User: The target is a RusA family crossover junction endodeoxyribonuclease from Cyanophyceae: MFPFEFTVFGSPISLQTNNRALLQSWKAKVRQTALSHLPTDAIPTREPVIVEIVYYYKIAPLDIDDIAKPILDALNLLVYIDKRQITDLIIRKRLLYPSSDREKISPAIALALTQNQPFIYVKVEISSYI

The starting binder is a nanobody: QVQLQESGGGLVQPGGSLRLSCAASGTIINIDYMGWYRQAPGKERELVASIRSNGNIYYAESVEGRFTISRDNVKNTLYLQMNSLKPEDTAMYYCRDVIWDSWGQGTQVTVSS

A model of the two together, with the target as the first chain:
């Protein structure tokens, strides 16, 4: 099942929000999307993992450090046992607008870009480092 | 938005049986994925059994053939039938709604001679 990749449409909710219901709904959406990409018999890995998150945004982006924790927590006991297994975290923000010089991107990102809506891309890999 | 309450734990001798129940209440719109997890002292919480709304069921290798998960969608109740219990099944057992990441408070299962 690794590398494990998925995209979630919508704008992430900041850890700093005072709207707890909105934050929980966002985390539920992340979990539901991840579940739809997991094999039905998948179990959370105990191995160290590398996680990449890329936020494709339109306007007034959130601080990238405020969006990571809710997403990582959403994957606890689903993809990995606990986010403490993460040895490397890569967080990026990218404008949603088409670029004239695009680098090679994963097929999942390319497909999501066709919708012209904000989204996140998440990738989890088994780490080669301890 | 979902509140979970486990019951049915207790002390049982090896080879015995217990039936755990998990009653779900609150604002429940779509419960797609529920599971039973357990945590023994000093160990990580582990998935024991899960059931999805499409009928797919998973069992951990250590309990397969001995434990049976089921759900009553009318009552919003999740069950775990535990047969042929062993001392290594001793743990706090938790019910979880995976989508909302809602957990019950747990019910203790103790298997000792």
């Amino acid at each position: 099942m690794f590398p494990f990749e998925f995209t979630v449409f919508g704008s992430p909710i900041s850890l700093q929000t005072n709207n707890r219901a909105l934050l929980q709904s966002w985390k539920a959406k992340v979990r539901q999307t991840a579940l739809s990409h997991l094999p039905t018999d998948a179990i959370p890995t105990r191995e160290p993992v590398i996680v990449e998150i890329v936020y494709y945004y339109k306007i007034a982006p959130l601080d990238i450090d405020d969006i990571a924790k809710p997403i990582l927590d959403a994957l606890n006991l689903l993809v990995y046992i606990d986010k403490r297994q993460i040895t490397d975290l890569i967080i990026r923000k990218r404008l949603l607008y088409p670029s004239s010089d695009r680098e090679k991107i994963s097929p999942a990102i390319a497909l999501a870009l066709t919708q012209n809506q904000p989204f996140i891309y998440v990738k989890v890999e088994i780490s080669s480092y301890i | 938005q979902v509140q979970l309450q486990e019951s049915g734990g207790g002390l049982v001798q090896p080879g015995g049986s217990l039936r755990l129940s998990c009653a779900a209440s609150g604002t429940i719109i779509n419960i797609d994925y529920m599971g039973w997890y357990r945590q023994a002292p000093g160990k990580e919480r582990e998935l024991v059994a899960s059931i999805r709304s499409n009928g797919n069921i998973y069992y951990a290798e250590s309990v397969e053939g001995r434990f049976t998960i089921s759900r009553d969608n009318v009552k919003n109740t999740l069950y775990l039938q535990m047969n042929s219990l062993k001392p290594e099944d001793t743990a706090m057992y938790y019910c979880r709604d995976v989508i909302w990441d809602s957990w019950g408070q747990g019910t203790q299962v103790t298997v000792s001679s």

Where does it sit?

Reply: Its CDR3 loop lies against a target helix carrying Ala28, Arg31, Gln32 and Leu35. Other contacts reach the target loops around Thr40, Ile43 and Leu77. Numbering is sequential along each chain, with no antibody scheme. All structures and outcomes here are computed, and none is confirmed by experiment.

User: The first trial edits the binder's arginine 96 and isoleucine 99, both to tyrosine. What happens?

Reply: Arg96 hydrogen-bonds to the target backbone at Asn76 and Leu77. Ile99 rests on target Ala28 and Gln32, its backbone bonding to Arg31. The variant is predicted to bind far worse and has no reliable pose. The rings may fit poorly, but neither can be blamed alone. The starting design remains the template, the best so far, on which each trial builds.

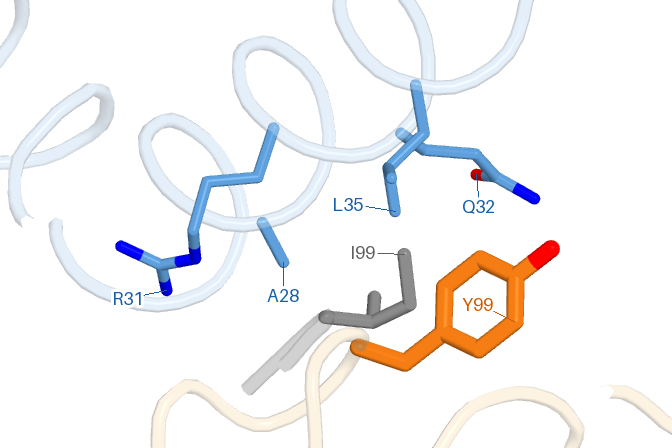
Isoleucine 99 to tyrosine, laid onto the earlier pose near target Ala28 and Gln32, with the old side chain gray, the new one orange and target residues blue. Each close-up shows one of several predicted models, with close polar atoms joined by dashes; a bond that most other predictions lack is treated as absent in the text.

User: What about aspartate 101 to tryptophan?

Reply: Asp101, in CDR3, lies against target Arg31. This edit is predicted to weaken binding greatly, leaving the binder's placement uncertain. A small acid probably suits the positive arginine better than a bulky ring does.

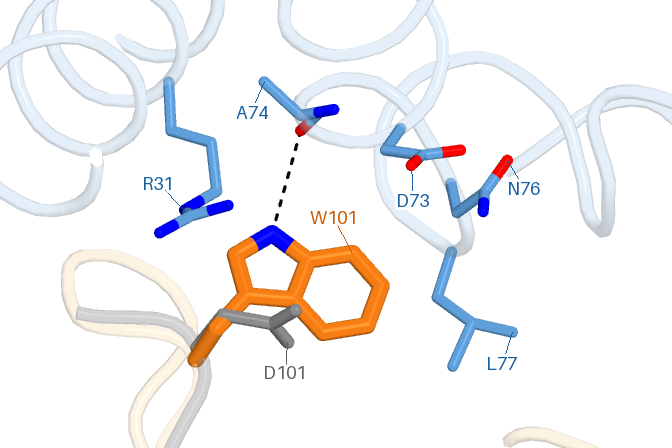
Aspartate 101 to tryptophan, with target Arg31, Asp73 and Leu77.

User: And isoleucine 99 to methionine with aspartate 101 to histidine?

Reply: Both original residues meet the target helix at Arg31. The result is a far poorer predicted binder, with no dependable contacts to inspect. Losing the branched shape, the negative charge or both could be responsible.

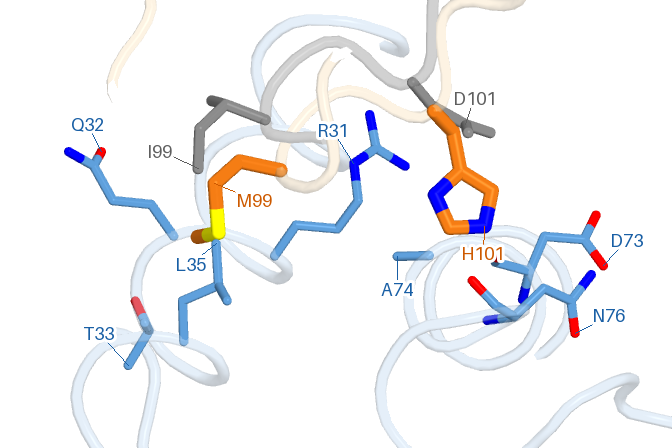
Isoleucine 99 to methionine and aspartate 101 to histidine, overlaid on the earlier pose near target Arg31 and Gln32.

User: How do tyrosine 33 to methionine and arginine 96 to leucine fare?

Reply: Tyr33, in CDR1, touches target Leu35, while Arg96 bonds to the target backbone. Together the edits are predicted to impair binding, and the pose is unresolved. Leucine's side chain cannot donate arginine's hydrogen bonds, which may contribute.

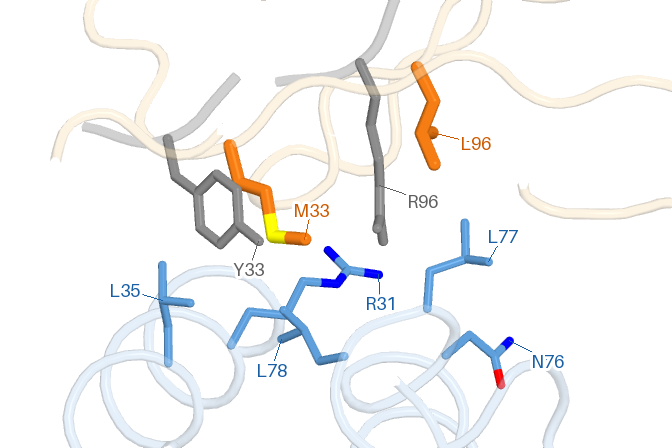
Arginine 96 to leucine and tyrosine 33 to methionine, with target Leu35, Asn76 and Leu77.

User: Suppose it is tyrosine 33 to glutamate and arginine 96 to histidine?

Reply: The same target contacts, Leu35 and the Asn76 and Leu77 backbone, are involved. This pair is predicted to bind far more weakly. No clear pose emerges, but a charge is plausibly a poor neighbor for leucine, and histidine lacks arginine's reach.

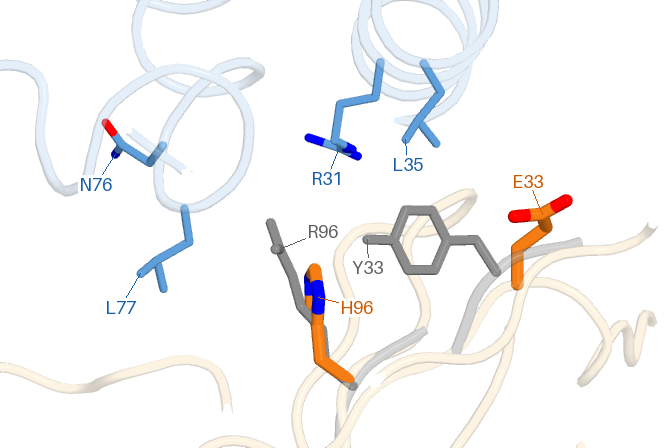
Tyrosine 33 to glutamate and arginine 96 to histidine, laid onto the earlier pose near target Leu35, Asn76 and Leu77.

User: What about tyrosine 33 to leucine with asparagine 56 to glycine?

Reply: Tyr33 sits on target Leu35, and Asn56, in CDR2, on target Thr40. The variant is predicted to bind better and becomes the template. Leu33 keeps the Leu35 contact, Gly56 only grazes Thr40, and binder Ile99 now also packs against target Arg31. A compact hydrophobic residue may seat the helix better, though the two edits are not tested separately.

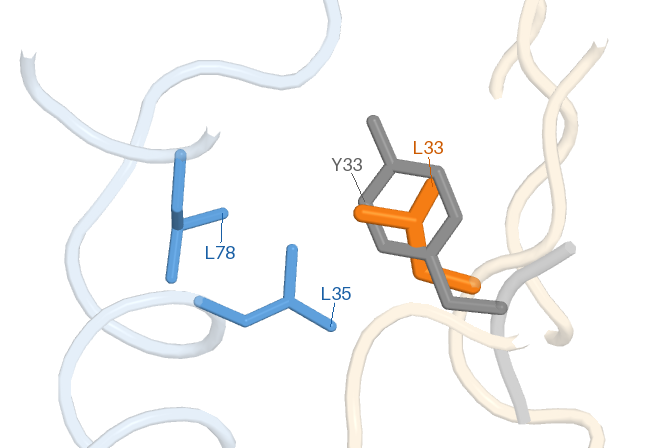
Tyrosine 33 to leucine, with target Leu35 and Leu78.

User: And leucine 33 to tryptophan?

Reply: Leu33 contacts target Leu35. With tryptophan, the design is a poorer predicted binder and cannot be placed reliably. Both side chains are hydrophobic, so size or shape is the likelier problem.

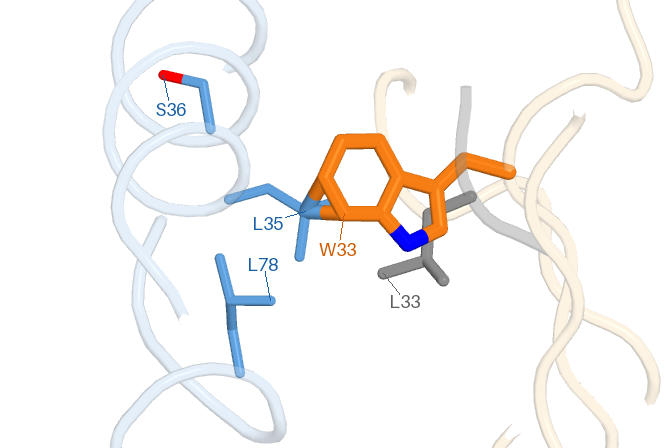
Leucine 33 to tryptophan, with target Leu35, Ser36 and Leu78.

User: What comes of leucine 33 to methionine plus tyrosine 58 to aspartate?

Reply: Leu33 meets target Leu35, and Tyr58, in CDR2, leans on target Ile43. These edits are predicted to impair binding severely. The pose is uncertain, but aspartate may be unwelcome near the target's nonpolar Ile43 and acidic Asp41. Methionine's share is unknown.

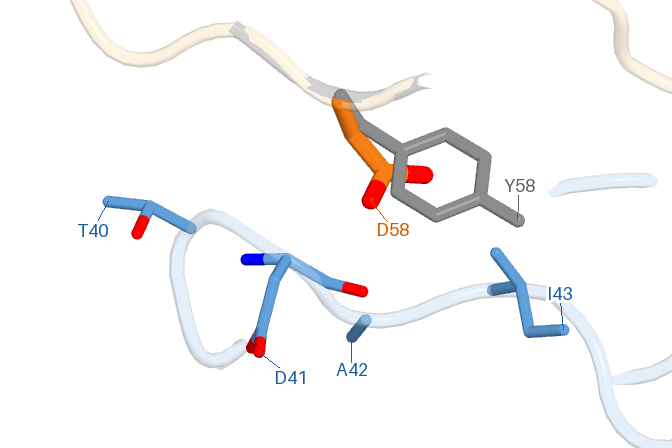
Tyrosine 58 to aspartate, overlaid on the earlier pose near target Asp41 and Ile43.

User: How about isoleucine 99 to leucine?

Reply: Ile99 fits against target Ala28, Arg31 and Gln32. The leucine version is predicted to bind far worse, with no trustworthy pose. As the two residues are isomers, the position of the branch seems to matter against this helix.

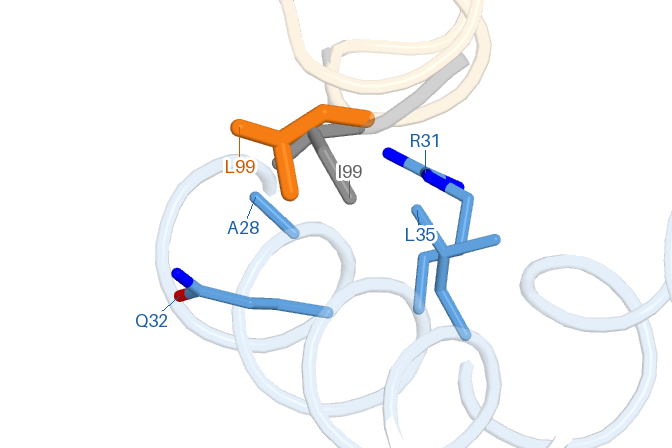
Isoleucine 99 to leucine, with target Ala28, Arg31, Gln32 and Leu35.

User: And tyrosine 58 to glycine?

Reply: Tyr58 covers target Ile43. The edit is predicted to strengthen binding, so it joins the template. Gly58 merely brushes target Asp41, but the binder's framework gains contacts: Leu47 packs against target Ile43 and Pro44, and Glu46 forms a salt bridge with target Arg46. Removing the ring may let the framework approach. Aspartate also removes it, but adds a charge and comes with a second edit in its trial.

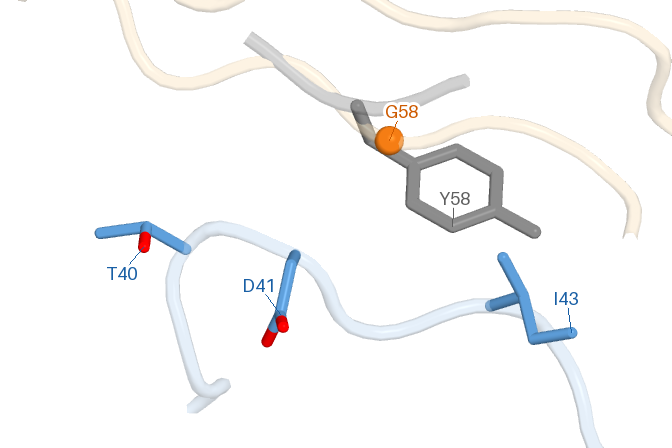
Tyrosine 58 to glycine, with target Thr40, Asp41 and Ile43.

User: What does isoleucine 99 to leucine do on this template?

Reply: Here Ile99 touches target Ala28, Arg31, Gln32 and Leu35. The variant is again predicted to bind far more weakly. Leu99 keeps the backbone bond to Arg31 but packs only against Ala28 and Gln32. Binder Asp32 also trades its hydrogen bond with target Gln32 for contact with Leu35. This suggests that isoleucine's shape covers the helix more fully.

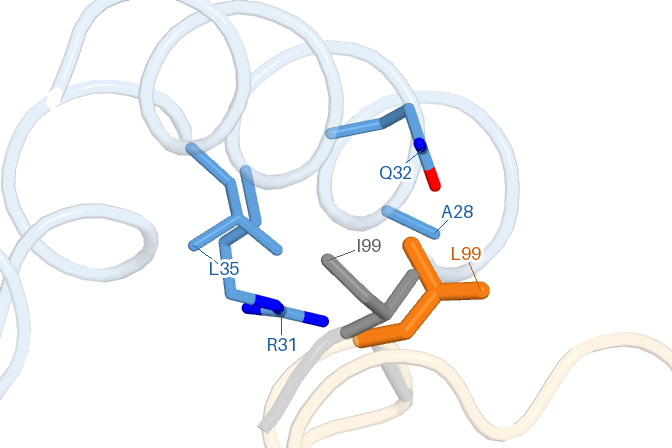
Isoleucine 99 to leucine, beside target Ala28, Arg31, Gln32 and Leu35.

User: What about arginine 96 to lysine with isoleucine 99 to proline?

Reply: Arg96 bonds to the backbone of target Leu77, close to the similarly charged Arg31, and Ile99 holds its helix contacts. The combination is a far poorer predicted binder, without a settled pose. Lysine offers fewer hydrogen bonds, and proline may distort CDR3; either could matter.

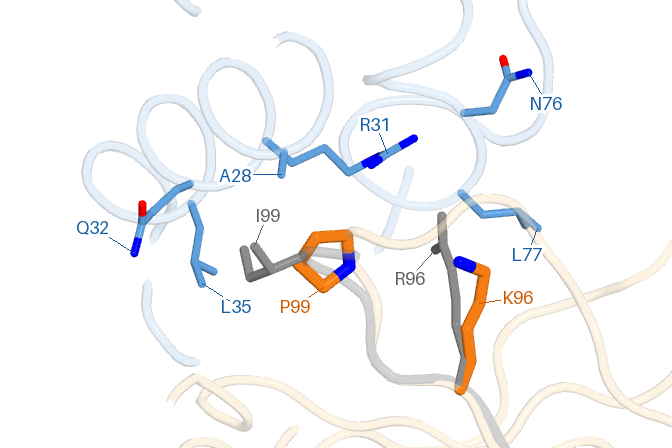
Isoleucine 99 to proline and arginine 96 to lysine, laid onto the earlier pose near target Arg31 and Leu77.

User: And arginine 52 to tyrosine with glycine 56 to lysine?

Reply: Arg52, in CDR2, lies on target Leu35 and Thr40 and hydrogen-bonds to the backbone of Leu38 and Pro39. Gly56 skims target Thr40. The pair is predicted to weaken binding greatly, and the pose changes. Tyr52 meets target Ile43, Pro44 and Ile81, while Lys56 touches target Asp41 and Ile43, bonding to the Asp41 backbone. These contacts apparently do not make up for the old arrangement, which Arg52 may anchor.

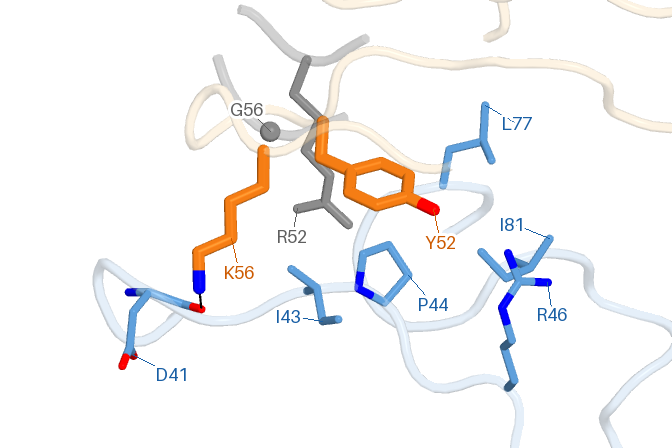
Arginine 52 to tyrosine and glycine 56 to lysine, with the old binder laid onto the new pose near target Asp41, Ile43 and Ile81.

User: How do aspartate 32 to tyrosine and leucine 33 to aspartate fare?

Reply: In CDR1, Asp32 hydrogen-bonds to target Gln32 and Leu33 rests on target Leu35. This design is predicted to bind far worse, and its contacts cannot be read with confidence. It probably mismatches the surface, putting bulk at a polar contact and charge at a nonpolar one.

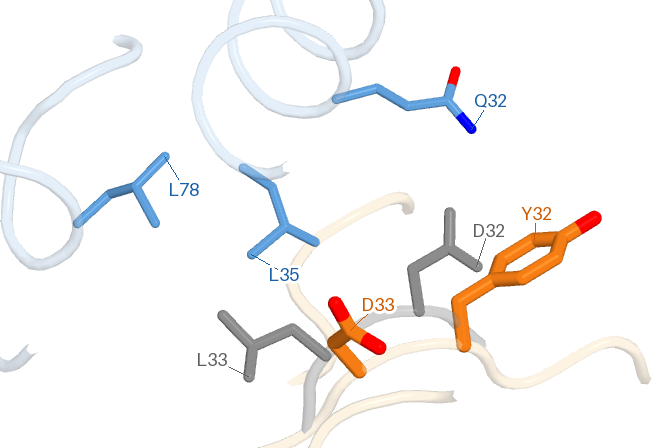
Aspartate 32 to tyrosine and leucine 33 to aspartate, overlaid on the earlier pose near target Gln32 and Leu35.

User: What about aspartate 32 to glutamate with asparagine 54 to aspartate?

Reply: Asp32 has that bond to target Gln32, while Asn54, in CDR2, hardly reaches target Thr40. The edits are predicted to improve binding, and both enter the template. Glu32 keeps the bond and adds packing against Gln32, perhaps through its extra length. Asp54 stays peripheral, and binder Glu44 now lies near target Asp82, a like charge. Neither edit can take sole credit.

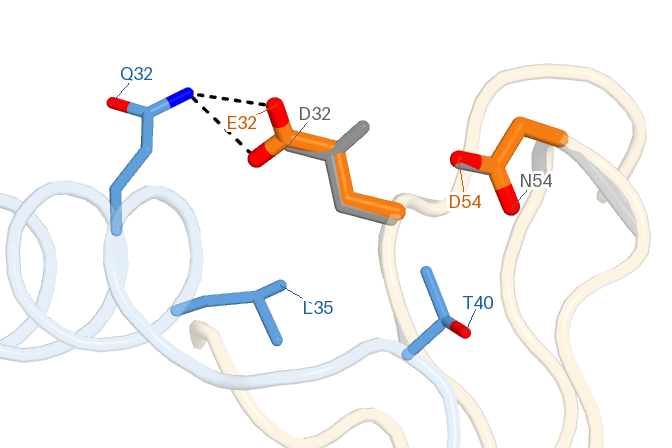
Aspartate 32 to glutamate and asparagine 54 to aspartate, with target Gln32, Leu35 and Thr40.

User: And valine 98 to methionine?

Reply: Val98, in CDR3, makes only faint contact with target Arg31 and Leu78. The variant is predicted to bind far more weakly. Met98 grazes those residues and Leu77, and binder Tyr37 gains a bond to the Leu77 backbone. Binder Glu44 leaves target Asp82 but loses its salt bridge with target Arg84. That loss may contribute, though these mixed changes do not explain so large an effect.

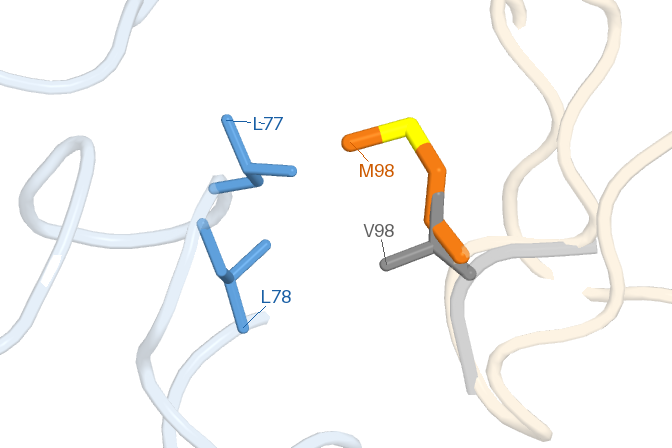
Valine 98 to methionine, with target Leu77 and Leu78.

User: Which design is best overall?

Reply: The template carrying Glu32, Leu33, Asp54, Gly56 and Gly58: QVQLQESGGGLVQPGGSLRLSCAASGTIINIELMGWYRQAPGKERELVASIRSDGGIGYAESVEGRFTISRDNVKNTLYLQMNSLKPEDTAMYYCRDVIWDSWGQGTQVTVSS

It is predicted to bind far better than the start, and its modelled interface is confident.

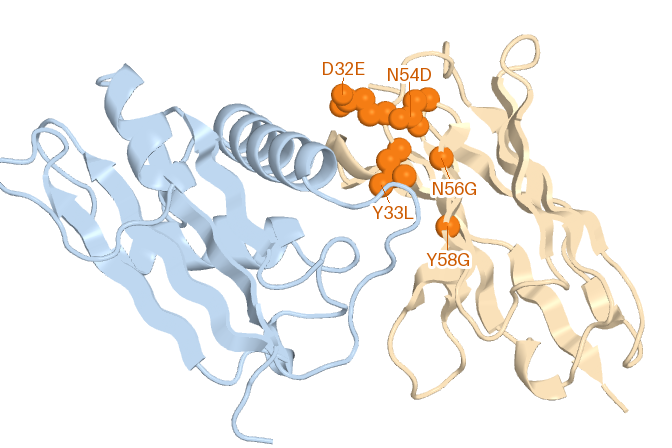
The final complex, with the target pale blue, the binder pale orange and side chains that differ from the start as orange spheres.

User: What does this target want from a binder?

Reply: Along the target helix, the predictions favor isoleucine at binder position 99, a small acid at 101 facing Arg31, a compact hydrophobic residue at 33 against Leu35, and a hydrogen-bonding glutamate at 32 beside Gln32. They favor keeping the binder's Arg52 and Arg96, which bond to the target's loop backbones, although positions 32, 52 and 96 are only edited in pairs. Glycine at 58 appears to let the framework reach target Ile43, Pro44 and Arg46.

They disfavor tryptophan at binder positions 33 or 101, methionine at 98 and even leucine at 99. Paired edits also suggest avoiding acids at 33 and 58, which face the target's nonpolar Leu35 and Ile43.